Side-chain changes in a minibinder against a bacterial zinc ribbon domain-containing protein

Target sequence: MLSTVLKYLEEKHYCPHCSGDLVLCHAPAVHVGDGLGWGSEYLFICLNDRCPLFVKGWDYIANQYGHVGSYRYMEIPNSKESYSMMVVGKEAFTGSIVDIEALKRQSERYQRQQEALACLDTCVEQNDLAPALTILLDDSARIDDRKRAVGMVTKLNDLACIEPLRNHVFKDPHLQQEVNLAIAQVLAGNFVKECPYCSELIKARAMVCKHCQRELAA

Starting binder, 63 residues: GPPRLTKEQAKDIFRIIKESGINREEEIKAIFRELMKYASPEVRPELRSMLHLLLSELRRRRR

Co-folded model of the target and the binder:
């Protein structure tokens, strides 16, 4: 995927109507896998608003189809195929321009997830919190894997988990509840509590927070 | 073989869909899946373009 995009970005593609550079865009999902499209994940598209095809297309589509829209020139990567694509307006495809830096980050995130998954079932034996946190904090991971990671966090009983877990908003309320319970168990297992005023960790039986100096209820 | 869908028939069907008030993406996609079965190679790009326009319009109106 990433190597394919890099190859496409190095290629020189020009619009025959305006001579401008074509822009590499993600193809809409309906055009990739439903049998309704070109079967390409990427398209080269002319996004020049001054392109004669785009400028003249408004009247053409109104006359031929009775609809508001225009055309953008497009090419299929690794193909001699090119087409005039009907678009609703100038904003079409502007939200799907390939962002190579975002793709690089996604590829790196996926690799980290797979590495963490490979280590998840042994992380308690290895006394290693990192795989469990990596999976649990990854909103793109499978929910079943994240639930297993909560169990591992609890067993590891390592206070290093508290801050990352408190700083993360879990979108699934059942998962959030499981994490809250895990936090409580880890705090209790280490004989500490969170200060109700400053949130720092203090001894469970402390009567004054050593960090903010406030007196604590019994 | 049996007659295939022409470009003019595709344009007529596009107008019918637009005038029908169909506003659910899955219904539009189902219609186009059927049309693709009868489309010749030269009509298929036209159908894909029409589908793209219709779905884009529905998504724009939701905003």
């Amino acid at each position: 995927m990433l190597s394919t995009v890099l190859k496409y970005l190095e290629e020189k593609h020009y619009c025959p109507h305006c001579s401008g550079d074509l822009v590499l865009c993600h193809a809409p999902a309906v055009h990739v896998g439903d049998g309704l499209g070109w079967g390409s994940e990427y398209l080269f598209i002319c996004l020049n608003d001054r392109c004669p095809l785009f400028v003249k297309g408004w009247d053409y589509i109104a006359n031929q189809y009775g609809h508001v829209g225009s055309y953008r020139y497009m090419e299929i990567p690794n193909s001699k195929e090119s087409y005039s694509m009907m678009v609703v307006g100038k904003e079409a495809f502007t939200g799907s321009i390939v962002d190579i830096e975002a793709l690089k980050r996604q590829s790196e995130r996926y690799q980290r997830q797979q590495e963490a998954l490979a280590c998840l079932d042994t992380c308690v034996e290895q006394n290693d919190l990192a795989p469990a946190l990596t999976i649990l904090l990854d909103d793109s991971a499978r929910i079943d894997d994240r639930k297993r990671a909560v169990g591992m966090v609890t067993k590891l009983n390592d206070l290093a988990c508290i801050e990352p877990l408190r700083n993360h908003v879990f979108k699934d309320p059942h998962l959030q509840q499981e994490v809250n319970l895990a936090i409580a168990q880890v705090l209790a297992g280490n004989f500490v509590k969170e200060c109700p005023y400053c949130s720092e960790l203090i001894k469970a039986r402390a009567m004054v927070c050593k960090h903010c100096q406030r007196e604590l209820a019994a | 073989g049996p007659p295939r869908l022409t470009k003019e028939q595709a344009k007529d069907i596009f107008r019918i869909i637009k005038e029908s008030g169909i506003n659910r993406e899955e219904e539009i996609k189902a219609i186009f899946r059927e049309l693709m079965k009868y489309a010749s190679p030269e009509v298929r790009p036209e159908l894909r373009s029409m589908l793209h326009l219709l779905l884009s319009e529905l998504r724009r109106r939701r905003r």

The site on the target includes a stretch from V30 to W38, a helix end and loop carrying Q64, Y65 and H67, and a strand from Y83 to V87 followed by V88. In the starting design, binder helix 1 lies against Q64 to H67, helix 2 meets V30, D34 and L36, and helix 3 runs along the strand while reaching both other regions.

All structures and binding effects described here are computed predictions, not experimental measurements. Each step changes the best design so far, called the reference, and is compared with it.

Step 1. K18→V and H52→N are made together. In binder helix 1, K18 hydrogen-bonds to the backbone of target G66 and rests on H67; in helix 3, H52 lies against target M85 and F93. The pair ranks higher and becomes the reference. V18 keeps the H67 contact, while N52 keeps M85, gives up F93 and hydrogen-bonds to target H31 and the M86 backbone. The small amide may suit these polar groups, although neither change is tested alone.

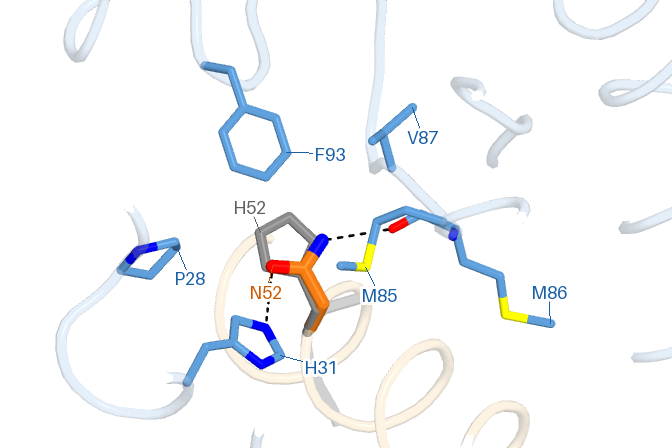
H52→N near target H31, M85, M86 and F93, with the old side chain gray, the new one orange and target residues blue. These views use one predicted model apiece and draw its polar contacts as dashes; a bond that most other predictions lack is treated as absent in the text.

Step 2. R48→Y and L53→M both fall in helix 3. Binder R48 lies along target L36, G37 and W38 and hydrogen-bonds to the G37 backbone, while L53 sits among target H67, M86, V87 and V88. The variant underperforms by a wide margin in silico and is dropped. The binder docks differently, with Y48 making no lasting contact and M53 touching target Y65, H67 and M86. Losing arginine's hold on the loop is a plausible contributor.

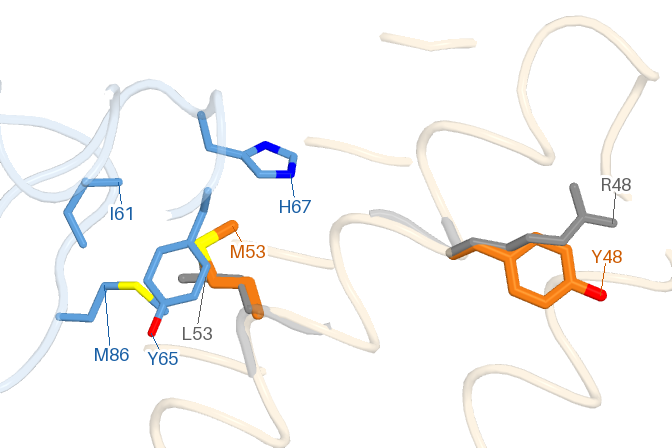
L53→M and R48→Y, with the old binder laid onto the new pose and target I61, Y65, H67 and M86 drawn.

Step 3. L53→M is made alone, replacing the leucine that touches target H67, M86, V87 and V88. It ranks lower, so leucine stays. M53 trades V87 and V88 for target Y65, and binder P45 loses its contact with target W38. Branched leucine probably fits this hydrophobic surface better than the longer, more flexible methionine. The drop is milder than in step 2, suggesting that R48→Y adds a cost there.

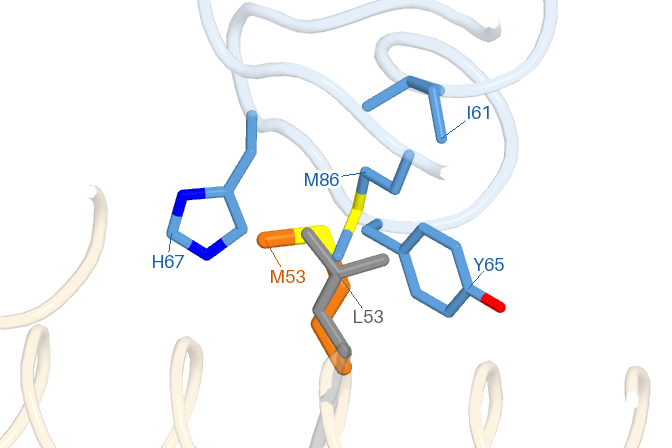
L53→M beside target I61, Y65, H67 and M86, with the old binder superimposed on the new pose.

Step 4. R48→Y is paired with S49→V in helix 3. Binder R48 holds the target loop from L36 to W38, and S49 touches target M86 and hydrogen-bonds to its backbone. The combination is predicted to be strongly deleterious and is set aside. No reliable binding arrangement emerges, so new contacts cannot be assigned. Valine lacks serine's hydroxyl and tyrosine lacks arginine's guanidinium group, which may cost the helix its bonds to the target backbone.

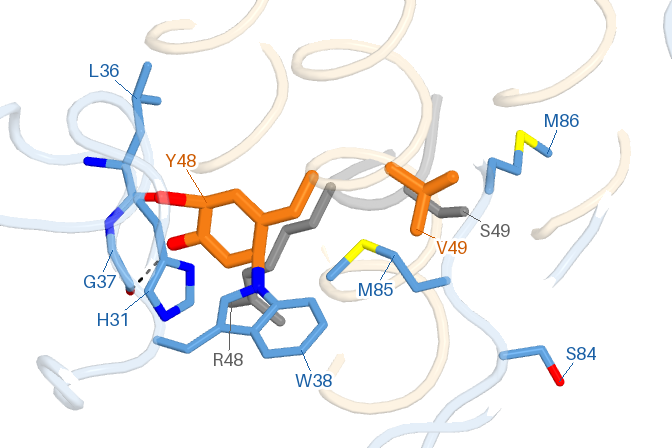
R48→Y and S49→V with target L36, G37, W38, M85 and M86.

Step 5. F14→W enlarges a helix 1 ring that rests against target Y65 and H67. The variant underperforms in silico, and the reference stands. W14 keeps both neighbours and adds a hydrogen bond to the Y65 backbone, but binder R15 loses its bond to the backbone of target Q64. The bulkier indole may gain its own bond at the expense of the fit next door.

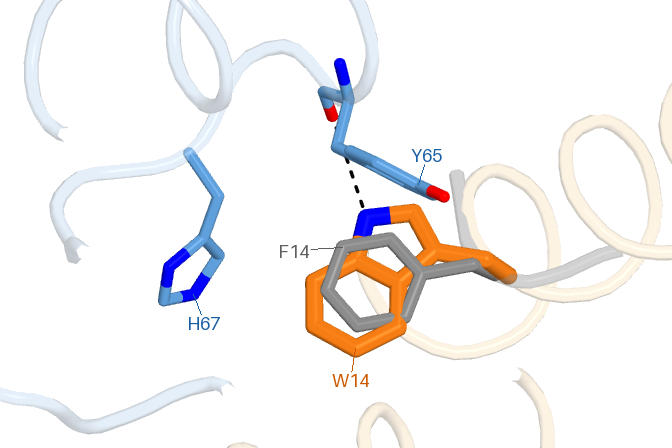
F14→W against target Y65 and H67.

Step 6. K11→I replaces a helix 1 lysine that hydrogen-bonds to target Q64 and leans on Y65. This change is predicted to be beneficial and is carried forward. I11 retains Y65 without the bond to Q64, and binder R15 gains a hydrogen bond to the backbone of target N63. A compact nonpolar side chain probably covers the tyrosine ring better than a mobile, charged one.

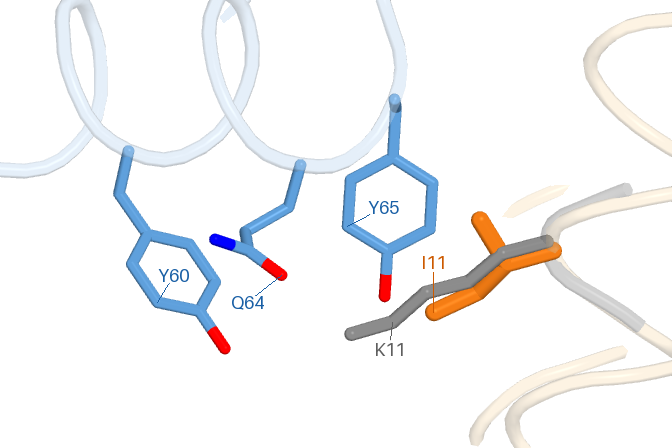
K11→I with target Y60, Q64 and Y65.

Step 7. M36→I in helix 2 accompanies L53→N in helix 3. Binder M36 touches target L36, and L53 fills the space by target H67, M86, V87 and V88. The pair ranks far lower and is not kept. The binder can no longer be placed with confidence. A polar amide is probably a poor substitute for leucine on this largely nonpolar patch, though M36→I may share the responsibility.

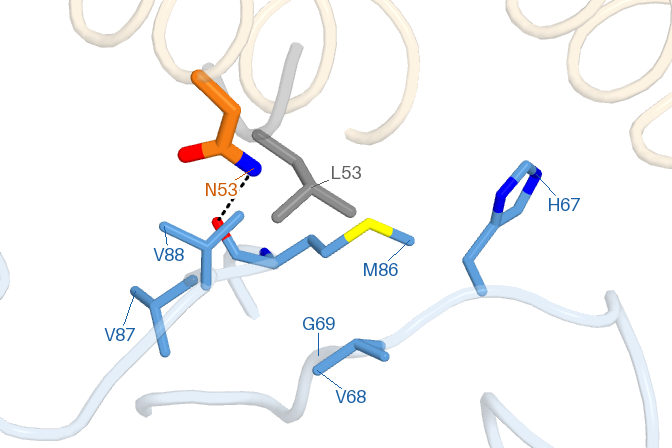
L53→N among target H67, M86, V87 and V88.

Step 8. K29→E is combined with L53→M. In helix 2, binder K29 forms a salt bridge with target D34 and touches L36; L53 contacts target H67 and M86 to V88. The variant underperforms badly in silico, leaving the reference unchanged. E29 touches target V30 and L36 but has no salt bridge, while M53 this time keeps leucine's partners and adds G69. Binder R33 now pairs with D34, and binder R60 loses V88. Negative charge near D34 plausibly compounds the cost of methionine seen in step 3.

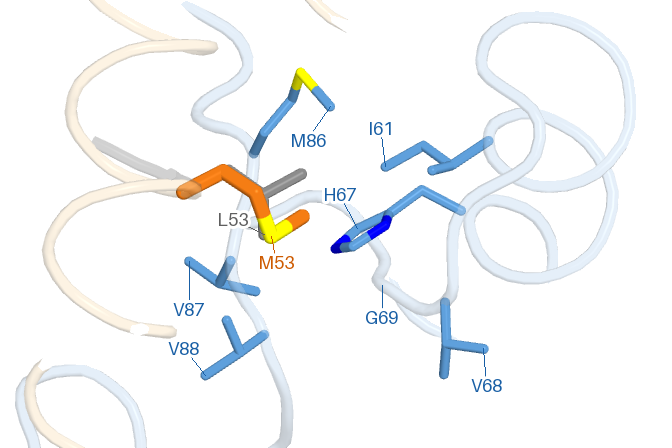
L53→M with target H67, G69, M86, V87 and V88.

Step 9. M50→E changes a helix 3 methionine that lies against target Y65. The effect is predicted to be severely deleterious, and M50 stays. The modelled complex is too uncertain to read for contacts. The likely problem is a carboxylate that must shed water to sit where a nonpolar side chain covers the tyrosine.

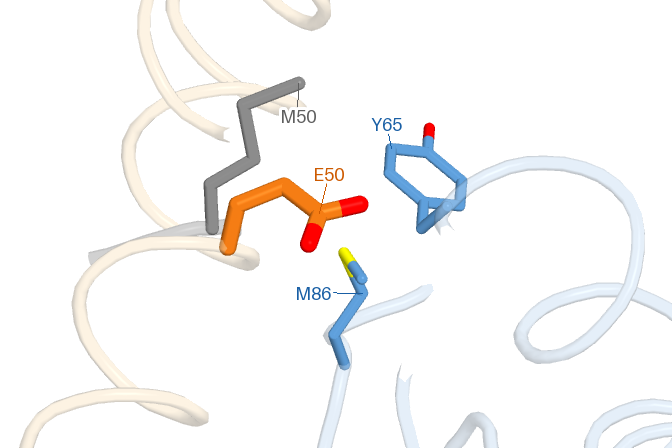
M50→E near target Y65 and M86, with the variant laid onto the earlier design's pose.

Step 10. V18→I and N52→V revisit helices 1 and 3. Binder V18 touches target H67, while N52 contacts target M85 and hydrogen-bonds to H31 and the M86 backbone. The design ranks far lower and is discarded. It yields no trustworthy docking geometry. Valine cannot make asparagine's side-chain hydrogen bonds, which is a reasonable explanation, but the extra bulk at position 18 cannot be excluded.

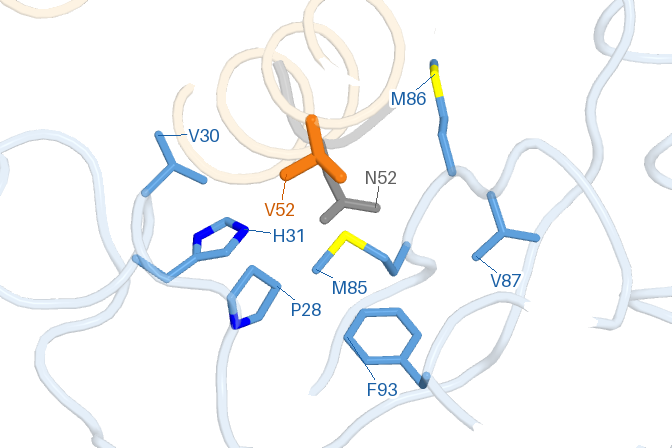
N52→V with target V30, H31, M85, M86 and F93.

Step 11. I11→L comes with N52→R. Binder I11 rests on target Y65, and N52 links target H31 to the strand at M85 and M86. Together they are predicted to be highly deleterious, and neither is retained. The binder adopts another orientation, in which neither L11 nor R52 keeps a consistent contact. Arginine may be too long for the space asparagine occupies, although its effect is not separated from that of leucine.

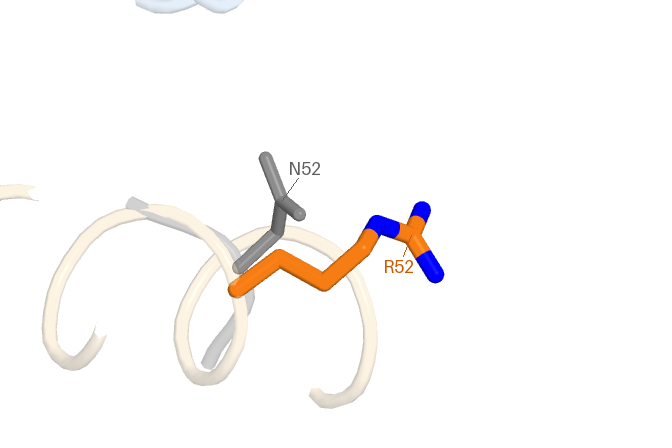
N52→R with the old binder laid onto the new pose and no target residue near enough to draw.

Step 12. S49→H and N52→Y put rings on successive turns of helix 3. Both old residues hydrogen-bond to the backbone of target M86, and N52 also bonds to target H31. The variant falls far below the reference in rank and is dropped. H49 touches target W38, Y83, M85 and M86 and bonds to the S84 backbone; Y52 touches target P28, H31, M85 and F93. The bonds to M86 and H31 disappear, as does the contact of binder E57 with target V88. Broader packing apparently does not make up for these losses.

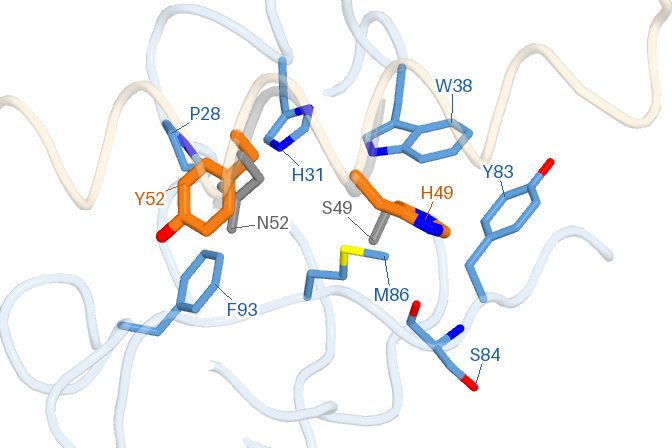
N52→Y and S49→H with target P28, H31, W38, Y83, S84, M86 and F93.

Step 13. R15→L replaces a helix 1 arginine that lies on target Y65 and hydrogen-bonds to the backbones of N63 and Q64. In silico it underperforms heavily, so arginine remains. L15 keeps only Y65. Elsewhere, binder M50 gains target M86, while binder P45 and R60 lose target W38 and V88, respectively. Arginine probably caps the exposed carbonyls at the end of the target helix, which leucine cannot do.

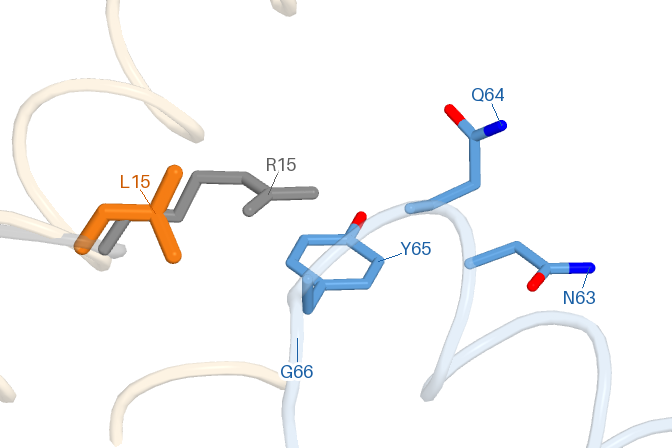
R15→L beside target N63, Q64, Y65 and G66.

Step 14. F14→H alters the helix 1 ring that contacts target Y65 and H67. It outperforms the reference in silico and takes its place. H14 keeps both contacts and adds a hydrogen bond to H67; binder M50 gains target M86, while binder E57 loses target V88. Unlike tryptophan, the compact imidazole seems to add a polar interaction without disturbing binder R15.

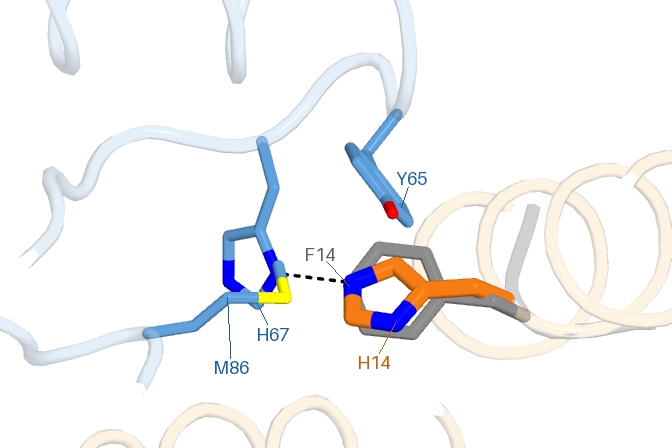
F14→H with target Y65, H67 and M86.

Step 15. I11→K restores the starting lysine where isoleucine touches target Y65. The reversion ranks lower, and I11 is kept. K11 contacts Y65 and Q64 and regains its hydrogen bond to Q64. Binder K29 and R48 pick up target V30 and L36, respectively, and binder R33 forms a salt bridge with target D34, while binder L51 loses V30. The added contacts do not explain the result, but it agrees with the preference for isoleucine in step 6.

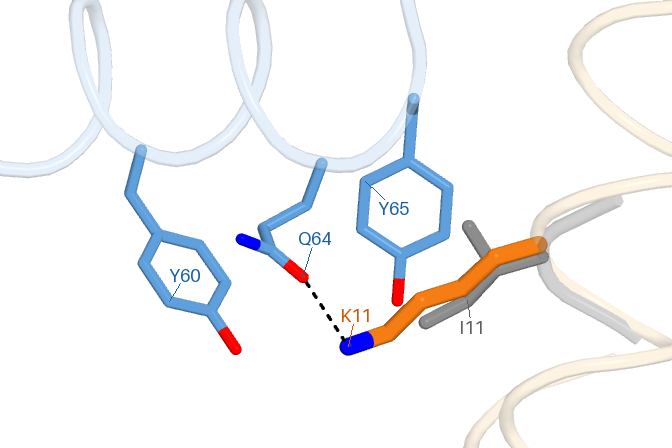
I11→K beside target Y60, Q64 and Y65.

Step 16. R60→V shortens a residue near the end of helix 3 that touches target V88 and forms a salt bridge with E91. The change is predicted to be roughly neutral and is not adopted. V60 keeps V88 without the salt bridge, and binder E57 now touches and hydrogen-bonds to target H67. Either the bridge contributes little or the new interaction offsets its loss.

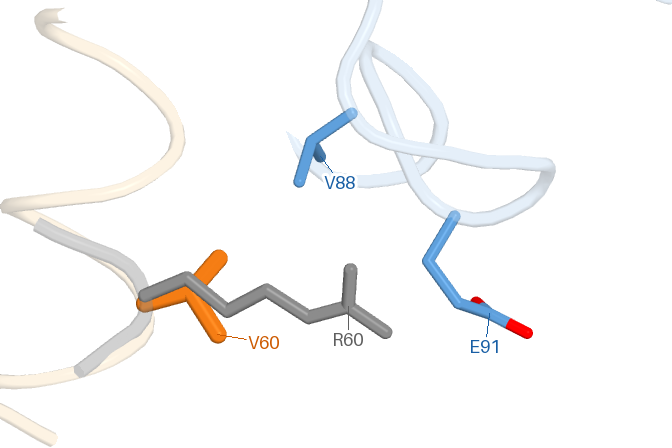
R60→V with target V88 and E91.

The best design carries K11→I, F14→H, K18→V and H52→N. It ranks far higher than the start, and its interface is predicted with confidence.

Final sequence: GPPRLTKEQAIDIHRIIVESGINREEEIKAIFRELMKYASPEVRPELRSMLNLLLSELRRRRR

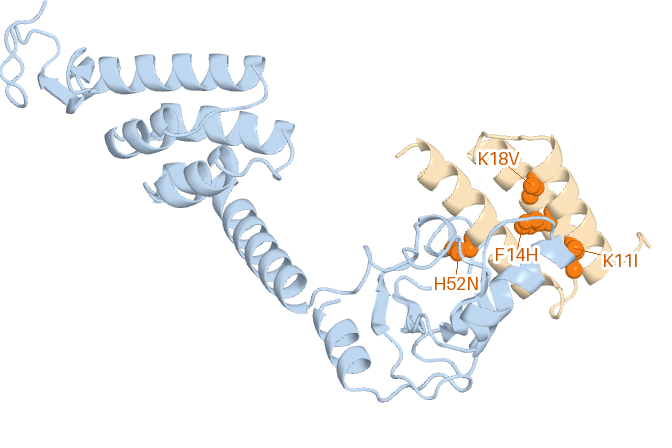
The whole final complex, with the target pale blue, the binder pale orange and side chains that differ from the start as orange spheres.

The predictions favor a binder that combines nonpolar packing with hydrogen bonds to the target backbone. Single changes give the clearest guidance. Around target Y65 and H67, they favor isoleucine over lysine at binder position 11, histidine over phenylalanine or tryptophan at 14, arginine at 15 to reach the N63 and Q64 backbone, and methionine over glutamate at 50. At 53, leucine is preferred to methionine against target M86 to V88.

Paired changes give more tentative support to small polar residues along the target strand, namely binder S49 and N52. The same holds for V18 against target H67, R48 on the G37 loop and K29 near target D34. Binder position 60 tolerates valine in place of arginine.

The predictions disfavor acidic or polar residues at binder positions 50 and 53, bulky replacements at 49 and 52, negative charge facing target D34, and removal of the arginines that bond to the target backbone. Extra contacts alone do not reliably raise a design's rank.